# A nanobody against a Rossmann-fold surface

A protein surface that mixes greasy side chains with charged ones poses a chemical problem: a binder must cover the nonpolar area without stripping water from polar groups it cannot pair. Our example is an asterid protein of the NAD(P)-binding Rossmann-fold superfamily, possibly a single domain of it, and the binder is a nanobody. All structures and outcomes here are model predictions, not experimental results.

Target sequence: MNSKEQDPLSSSPSSRWWSKNTVAIVTGANKGIGFSLVRRFAELGLTVILTARDSARGLKAVDALMAQGLHVHFFRLDVSDPSSIQSFVSWFKERFGALDILVSSSTHEK

Starting nanobody: DVQLVESGGGLVQPGGSLRLSCAASGRTISTDTMGWFRQAPGKEREFVVAIGYNGRTNDAVSLEGRFTISRDNAKNTVYLQINSLRPEDTAVYYCASIEHYFPFLPVLESDVDYWGQGTLVTVSS

Predicted structure:
Amino acid sequence: MNSKEQDPLSSSPSSRWWSKNTVAIVTGANKGIGFSLVRRFAELGLTVILTARDSARGLKAVDALMAQGLHVHFFRLDVSDPSSIQSFVSWFKERFGALDILVSSSTHEK
Amino acid sequence: DVQLVESGGGLVQPGGSLRLSCAASGRTISTDTMGWFRQAPGKEREFVVAIGYNGRTNDAVSLEGRFTISRDNAKNTVYLQINSLRPEDTAVYYCASIEHYFPFLPVLESDVDYWGQGTLVTVSS
């Protein structure tokens, strides 16, 4: 990264700690701040798992991102339900092994 | 109680065609990834084809496009069209339901949330 101060964006791409193999999970991500983070991570080329507790709402968010040319994965996850969490963790460990980024976003129901 | 009930199996001649059906009850499958696996005698169960909630399909490369999956969400049903049948296609065919969408990874048995009981397809000479 930057060993001297020259430029607010001065970062060598080779010094980044993330890549296309970096896996990010964003909970509550079908709207709001979570959705915006999913979009940004996908724009950076990360592997992103968008989660929501409701599949229809989550997949609607996936559709919106795909319409922008971004490709994300979806897993239904209800963070208030221990069995949902257990299923997700078991599946994630089998498919990926280790987590790189986890963002938990607050869900507001109106 | 989620059930997947396959039908349409039977005895067919080489070069023929067959259409399998999988009717789901106990859940609406419109947001699921749906798929077909098969198990030939003495072999491990193998992935055949899947279709996402959005109609995107993913099939096993070795099957040369002979297997086509489709879905009818209004009937809560998926189909497998098998063309140019060969004796090596003889197997029990299983319907599978997957509650998540992960189009850029291989579909594994461990991804499957619900299995059907299977329907036998026999291809004779």

Numbering runs sequentially along each chain and follows no antibody scheme. Each variant is built from, and compared with, the best design so far, called the reference.

## CDR3 on the target's strands

The substitution F102T replaces a CDR3 ring that rests against the target's His73 and Trp91. If it is introduced, binding is predicted to improve, and this variant becomes the reference. Thr102 touches the same two residues, while the binder's His100 gains a hydrogen bond to Trp91. Perhaps the smaller side chain lets that bond form.

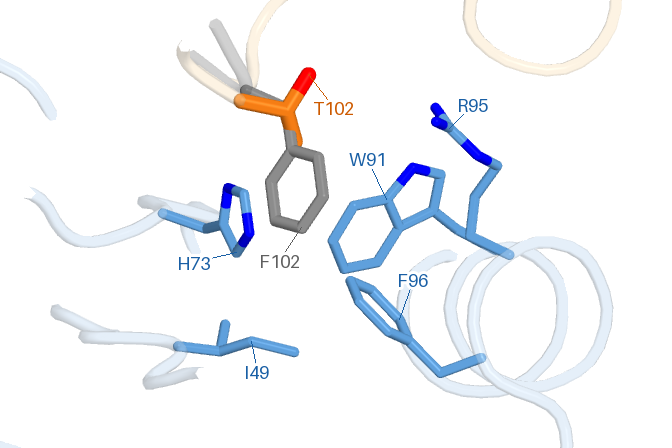
F102T beside the target's His73 and Trp91, with the old side chain gray, the new one orange and target residues blue. Dashes in these pictures mark polar contacts in a single prediction; the text counts only contacts that most of the models share.

H100L, Y101L, P106G and D111T come together. On the target, His100 contacts Phe75 and Trp91, Tyr101 touches Val62 and bonds backbone to backbone with Phe74, Pro106 makes a backbone hydrogen bond to Arg95, and Asp111 pairs with Trp91 and Arg95. Per the model, this set probably lowers affinity sharply. No reliable binding arrangement emerges, so new contacts cannot be read and no single substitution can be blamed.

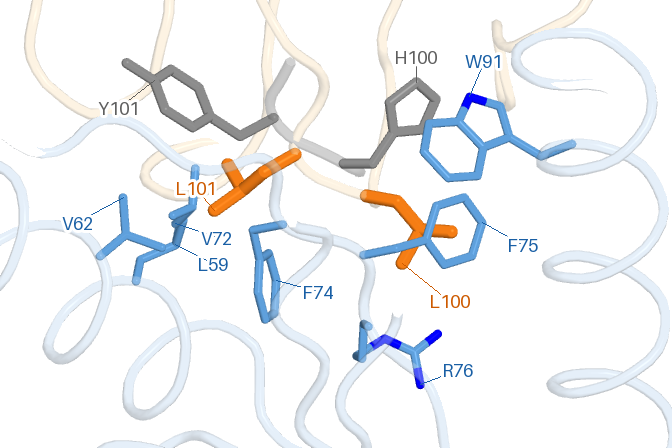
Y101L and H100L, laid onto the earlier design's pose, near the target's Val62, Phe74, Phe75 and Trp91.

## CDR1 and CDR2 along a helix

T31L alters a CDR1 threonine lying against the target's Ser55, Ala56 and Leu59. If it is applied, predicted binding stays roughly flat, and the reference stands. Leucine meets the same three residues, so its extra nonpolar bulk apparently adds little.

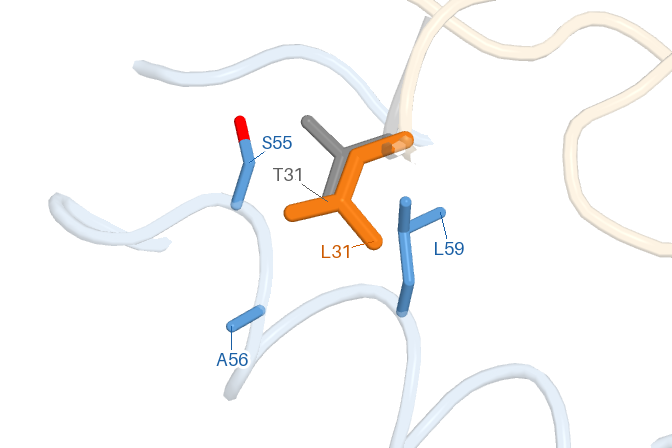
T31L beside the target's Ser55, Ala56 and Leu59.

T31L now appears with Y53H, I98M and T102F. Thr31 and Thr102 sit as described, Tyr53 touches the target's Leu59 and hydrogen-bonds to Asp63, and Ile98 has no lasting contact. Set against the reference, this variant is superior in predicted binding, and all four substitutions carry forward.

Each altered position keeps its partners, or lack of them. Elsewhere, the binder's Asn54 gains a hydrogen bond to Asp63, and its Arg56 and Pro103 reach the target's Met66, although His100 lets go of Trp91. Closer engagement of the helix may explain the gain, but no one substitution can claim it.

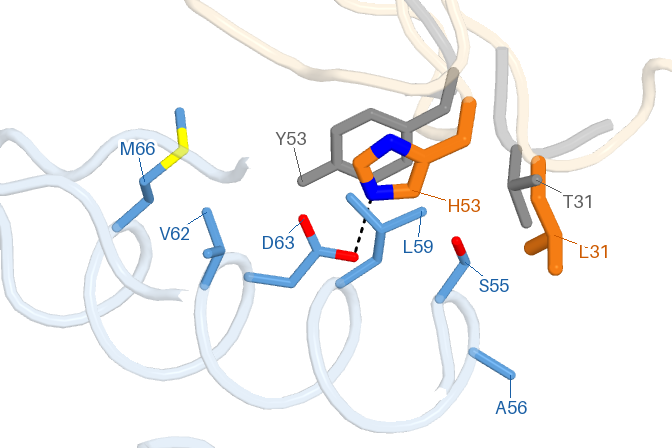
T31L and Y53H along the target's Ser55, Ala56, Leu59 and Asp63.

N54T changes the CDR2 asparagine that now hydrogen-bonds to the target's Asp63. The variant shows essentially unchanged binding in the model and is not kept. Threonine only grazes Asp63, suggesting that this bond is dispensable, perhaps because the binder's His53 also supplies one.

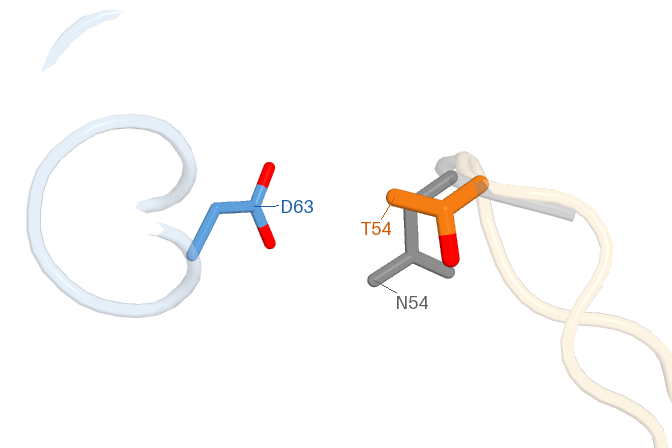
N54T next to the target's Asp63.

## CDR3 from Phe74 to Arg95 of the target

L108P replaces a leucine leaning on the target's Arg95. When introduced, it severely impairs predicted binding. Proline still touches Arg95, but the binder's Pro103 and Phe104 leave the target's Met66, and Tyr101 leaves Leu59. Proline restricts the backbone, so a reshaped loop is the likely cause.

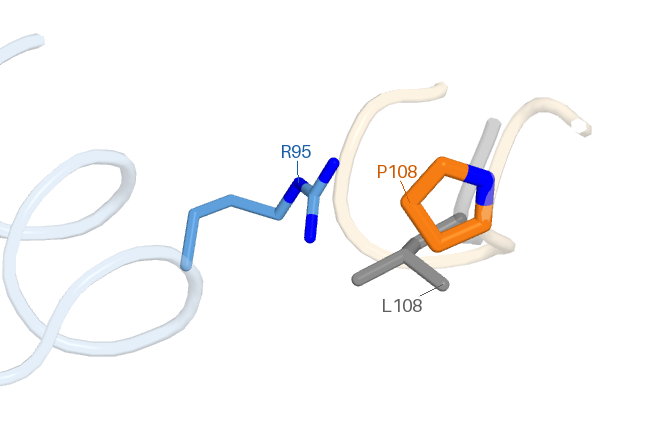
L108P against the target's Arg95.

Consider R56S, H100Y, Y101F and D111Q. Arg56 touches the target's Met66, His100 its Phe75, and Tyr101 its Leu59, Val62, Met66 and Phe74 backbone; Asp111 hydrogen-bonds to Trp91 and forms a salt bridge with Arg95. If these substitutions are introduced, binding is expected to weaken. Phe101 preserves the tyrosine's contacts and Tyr100 adds Trp91, but Ser56 loses Met66. Gln111 still bonds to Trp91 yet lacks the charge for a salt bridge. Either loss could contribute.

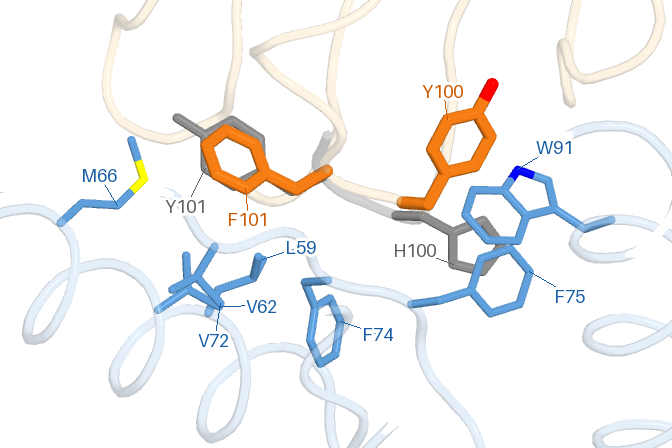
Y101F and H100Y among the target's Leu59, Val62, Met66, Phe75 and Trp91.

D111W alone exchanges the aspartate paired with the target's Trp91 and Arg95 for a large aromatic. Per the model, it probably lowers affinity. Tryptophan lies against both residues but makes neither the hydrogen bond nor the salt bridge. Added surface seems a poor substitute for matched polar chemistry here.

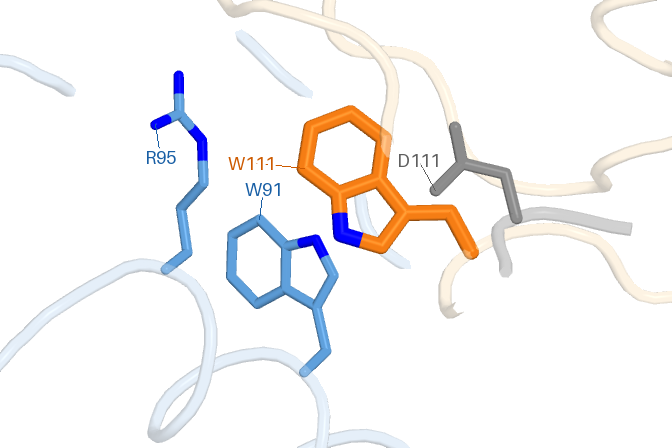
D111W beside the target's Trp91 and Arg95.

Y101R replaces the ring seated among the target's Leu59, Val62 and Met66. If it is applied, computed binding drops steeply. Arginine touches Phe75 instead, and both the backbone bond to Phe74 and the salt bridge from the binder's Glu99 to the target's Arg76 disappear. A charged side chain probably cannot settle in this nonpolar patch, and its neighbors shift with it.

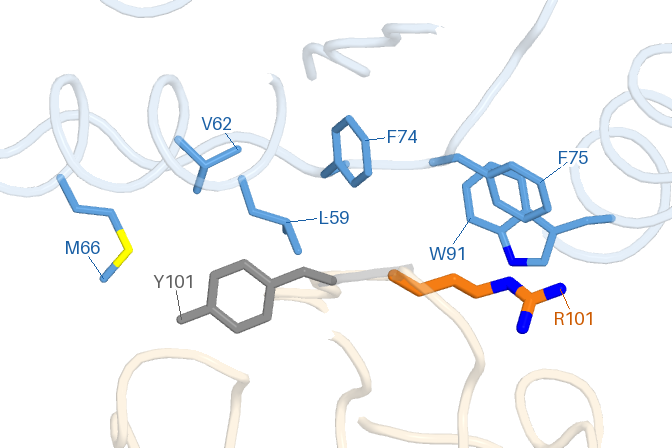
Y101R near the target's Leu59, Val62, Met66, Phe74 and Phe75.

## Across the helices and the strand face

H53Y is paired with L105Y. His53 contacts the target's Leu59 and Asp63, while Leu105 lies on His73 and Phe96. Against the reference, predicted binding is far inferior. Tyr53 keeps its partners and adds a bond to the Leu59 backbone, but Tyr105 loses Phe96, and the binder's Asn54, Tyr101 and Pro103 each lose a helix contact. Two larger rings may disturb the fit, though their effects cannot be separated.

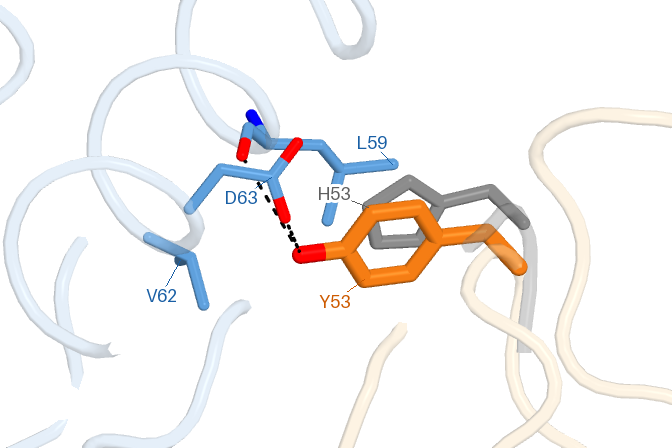
H53Y beside the target's Leu59, Val62 and Asp63.

F102M revisits the ring on the target's His73 and Trp91. The variant shows about the same modelled binding and is set aside. Methionine keeps both contacts and adds Phe75. Together with the threonine result, this suggests that the position does not need an aromatic.

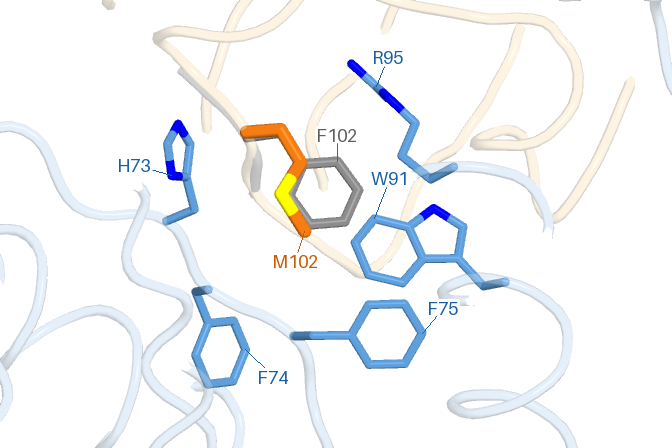
F102M among the target's His73, Phe75 and Trp91.

S110V and V112F alter a serine touching the target's Glu94 and a valine with no persistent target contact. When introduced, they improve predicted binding, giving a new reference. Val110 touches Trp91 as well as Glu94, and the binder's Glu99 settles against Arg76. Phe112 stays off the target. Valine may usefully cover the tryptophan, but an indirect effect of Phe112 on the loop is also possible.

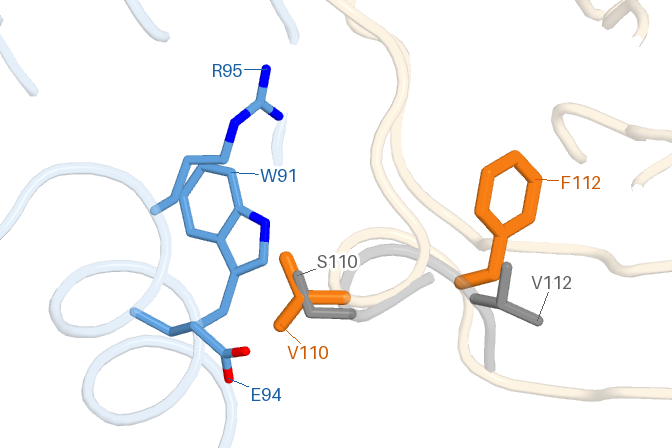
S110V and V112F, with the target's Trp91, Glu94 and Arg95.

L31F and P106F place rings where leucine meets the target's Ser55, Ala56 and Leu59 and where proline's backbone bonds to Arg95. If both are introduced, binding is predicted to weaken greatly. Phe31 loses Ser55, and Phe106 keeps the backbone bond, but the binder's Glu99 and His100 lose contacts with Arg76. Bulk at the helix or loss of proline's rigidity could be responsible.

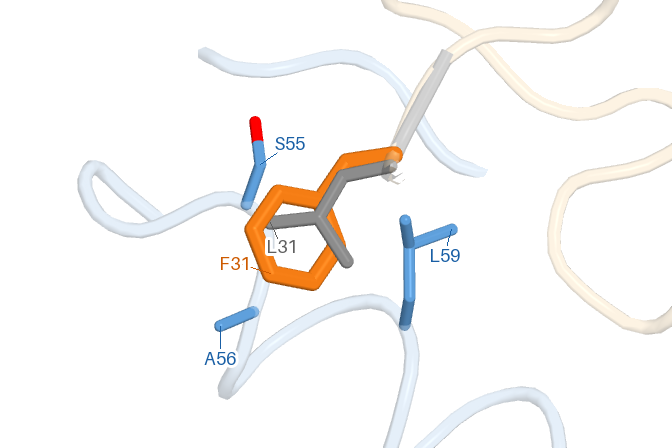
L31F beside the target's Ser55, Ala56 and Leu59.

L108Q makes the leucine on the target's Arg95 polar. Per the model, it probably leaves affinity about the same, so leucine stays. Glutamine also rests on Arg95, although the binder's Leu105 loses that contact. Strong hydrophobicity seems unnecessary at position 108.

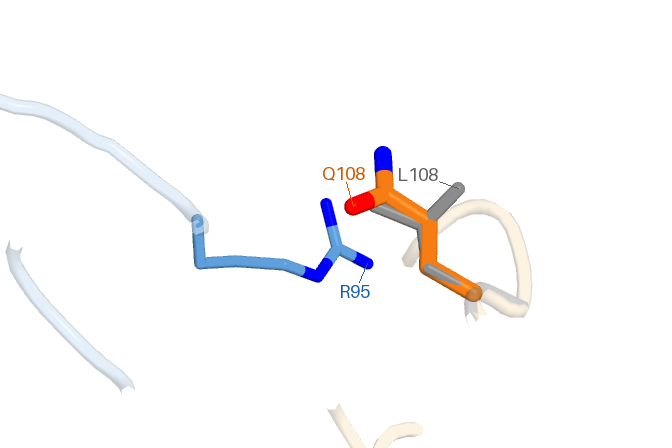
L108Q against the target's Arg95.

L108Y puts a ring in place of the same leucine on Arg95. If it is applied, predicted binding again stays level, and the reference is retained. Tyrosine reproduces glutamine's contact pattern. Tolerance of both supports the inference that proline's problem is backbone geometry.

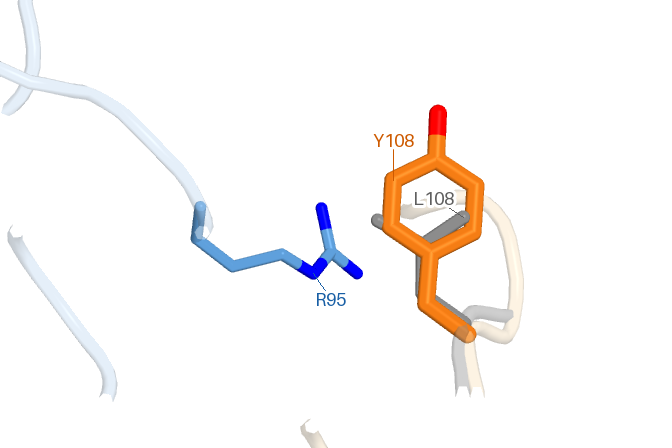
L108Y against the target's Arg95.

## Around the target's Met66 and His73

Take H53L, R56K, F104L and L105G together. On the target, His53 contacts Leu59 and Asp63, Arg56 touches Met66, Phe104 spans Met66, His71 and His73, and Leu105 bridges His73 and Arg95. Compared with the reference, predicted binding is far inferior. Leu53 shifts toward Val62 and Met66 and cannot hydrogen-bond to Asp63, Leu104 retains only His73, and Lys56 and Gly105 hold no stable contact. The losses probably add up.

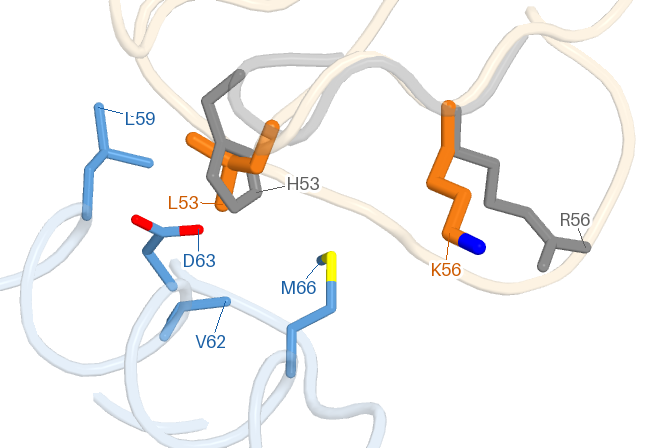
H53L and R56K near the target's Leu59, Val62, Asp63 and Met66, with the old binder laid onto the new pose.

L105E puts an acid in place of the leucine between the target's His73 and Arg95. The variant shows much poorer predicted binding. Glutamate keeps His73 but loses Arg95, forming no salt bridge with it. The likely cost is shedding water from a charge that finds no partner.

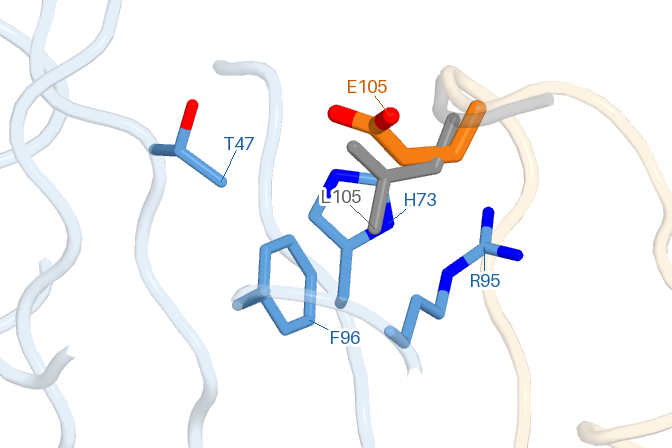
L105E among the target's Thr47, His73, Arg95 and Phe96.

F104D and L105I change the ring spanning the target's Met66, His71 and His73 and the leucine on His73 and Arg95. When introduced, they impair predicted binding. Asp104 hydrogen-bonds to His71 but gives up the other two partners, and Ile105 keeps only His73. One new bond apparently cannot repay the lost packing, though neither substitution is isolated.

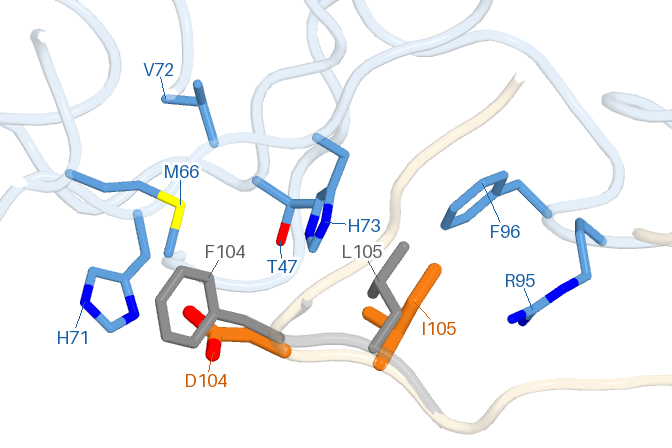
F104D and L105I near the target's Met66, His71, His73 and Arg95.

## What the target asks of a binder

The best design is the reference established by S110V and V112F. It also differs from the start by T31L, Y53H and I98M, is predicted to bind far better, and has a confidently modelled interface.

Final nanobody: DVQLVESGGGLVQPGGSLRLSCAASGRTISLDTMGWFRQAPGKEREFVVAIGHNGRTNDAVSLEGRFTISRDNAKNTVYLQINSLRPEDTAVYYCASMEHYFPFLPVLEVDFDYWGQGTLVTVSS

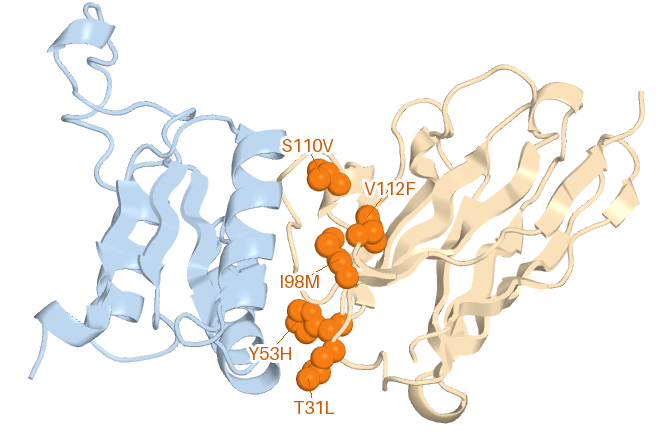
The final complex, with the target pale blue, the binder pale orange and side chains that differ from the start as orange spheres.

The predictions favor an interface carried mainly by CDR3. They favor an uncharged ring at binder position 101, seated on the target's Leu59, Val62 and Met66 with its backbone bonded to Phe74. They also favor leucine at 105, between the target's His73 and Arg95, and aspartate at 111, pairing with Trp91 and Arg95.

Evidence from combined substitutions, which is less certain, supports Phe104 over the target's Met66 and histidines, Val110 against Trp91, a hydrogen-bonding His53 facing Asp63, and retaining Pro106. Binder positions 31, 54, 102 and 108 allow some variation. The predictions argue against arginine at 101, glutamate at 105, proline at 108, and trading the salt bridge at 111 for bulk.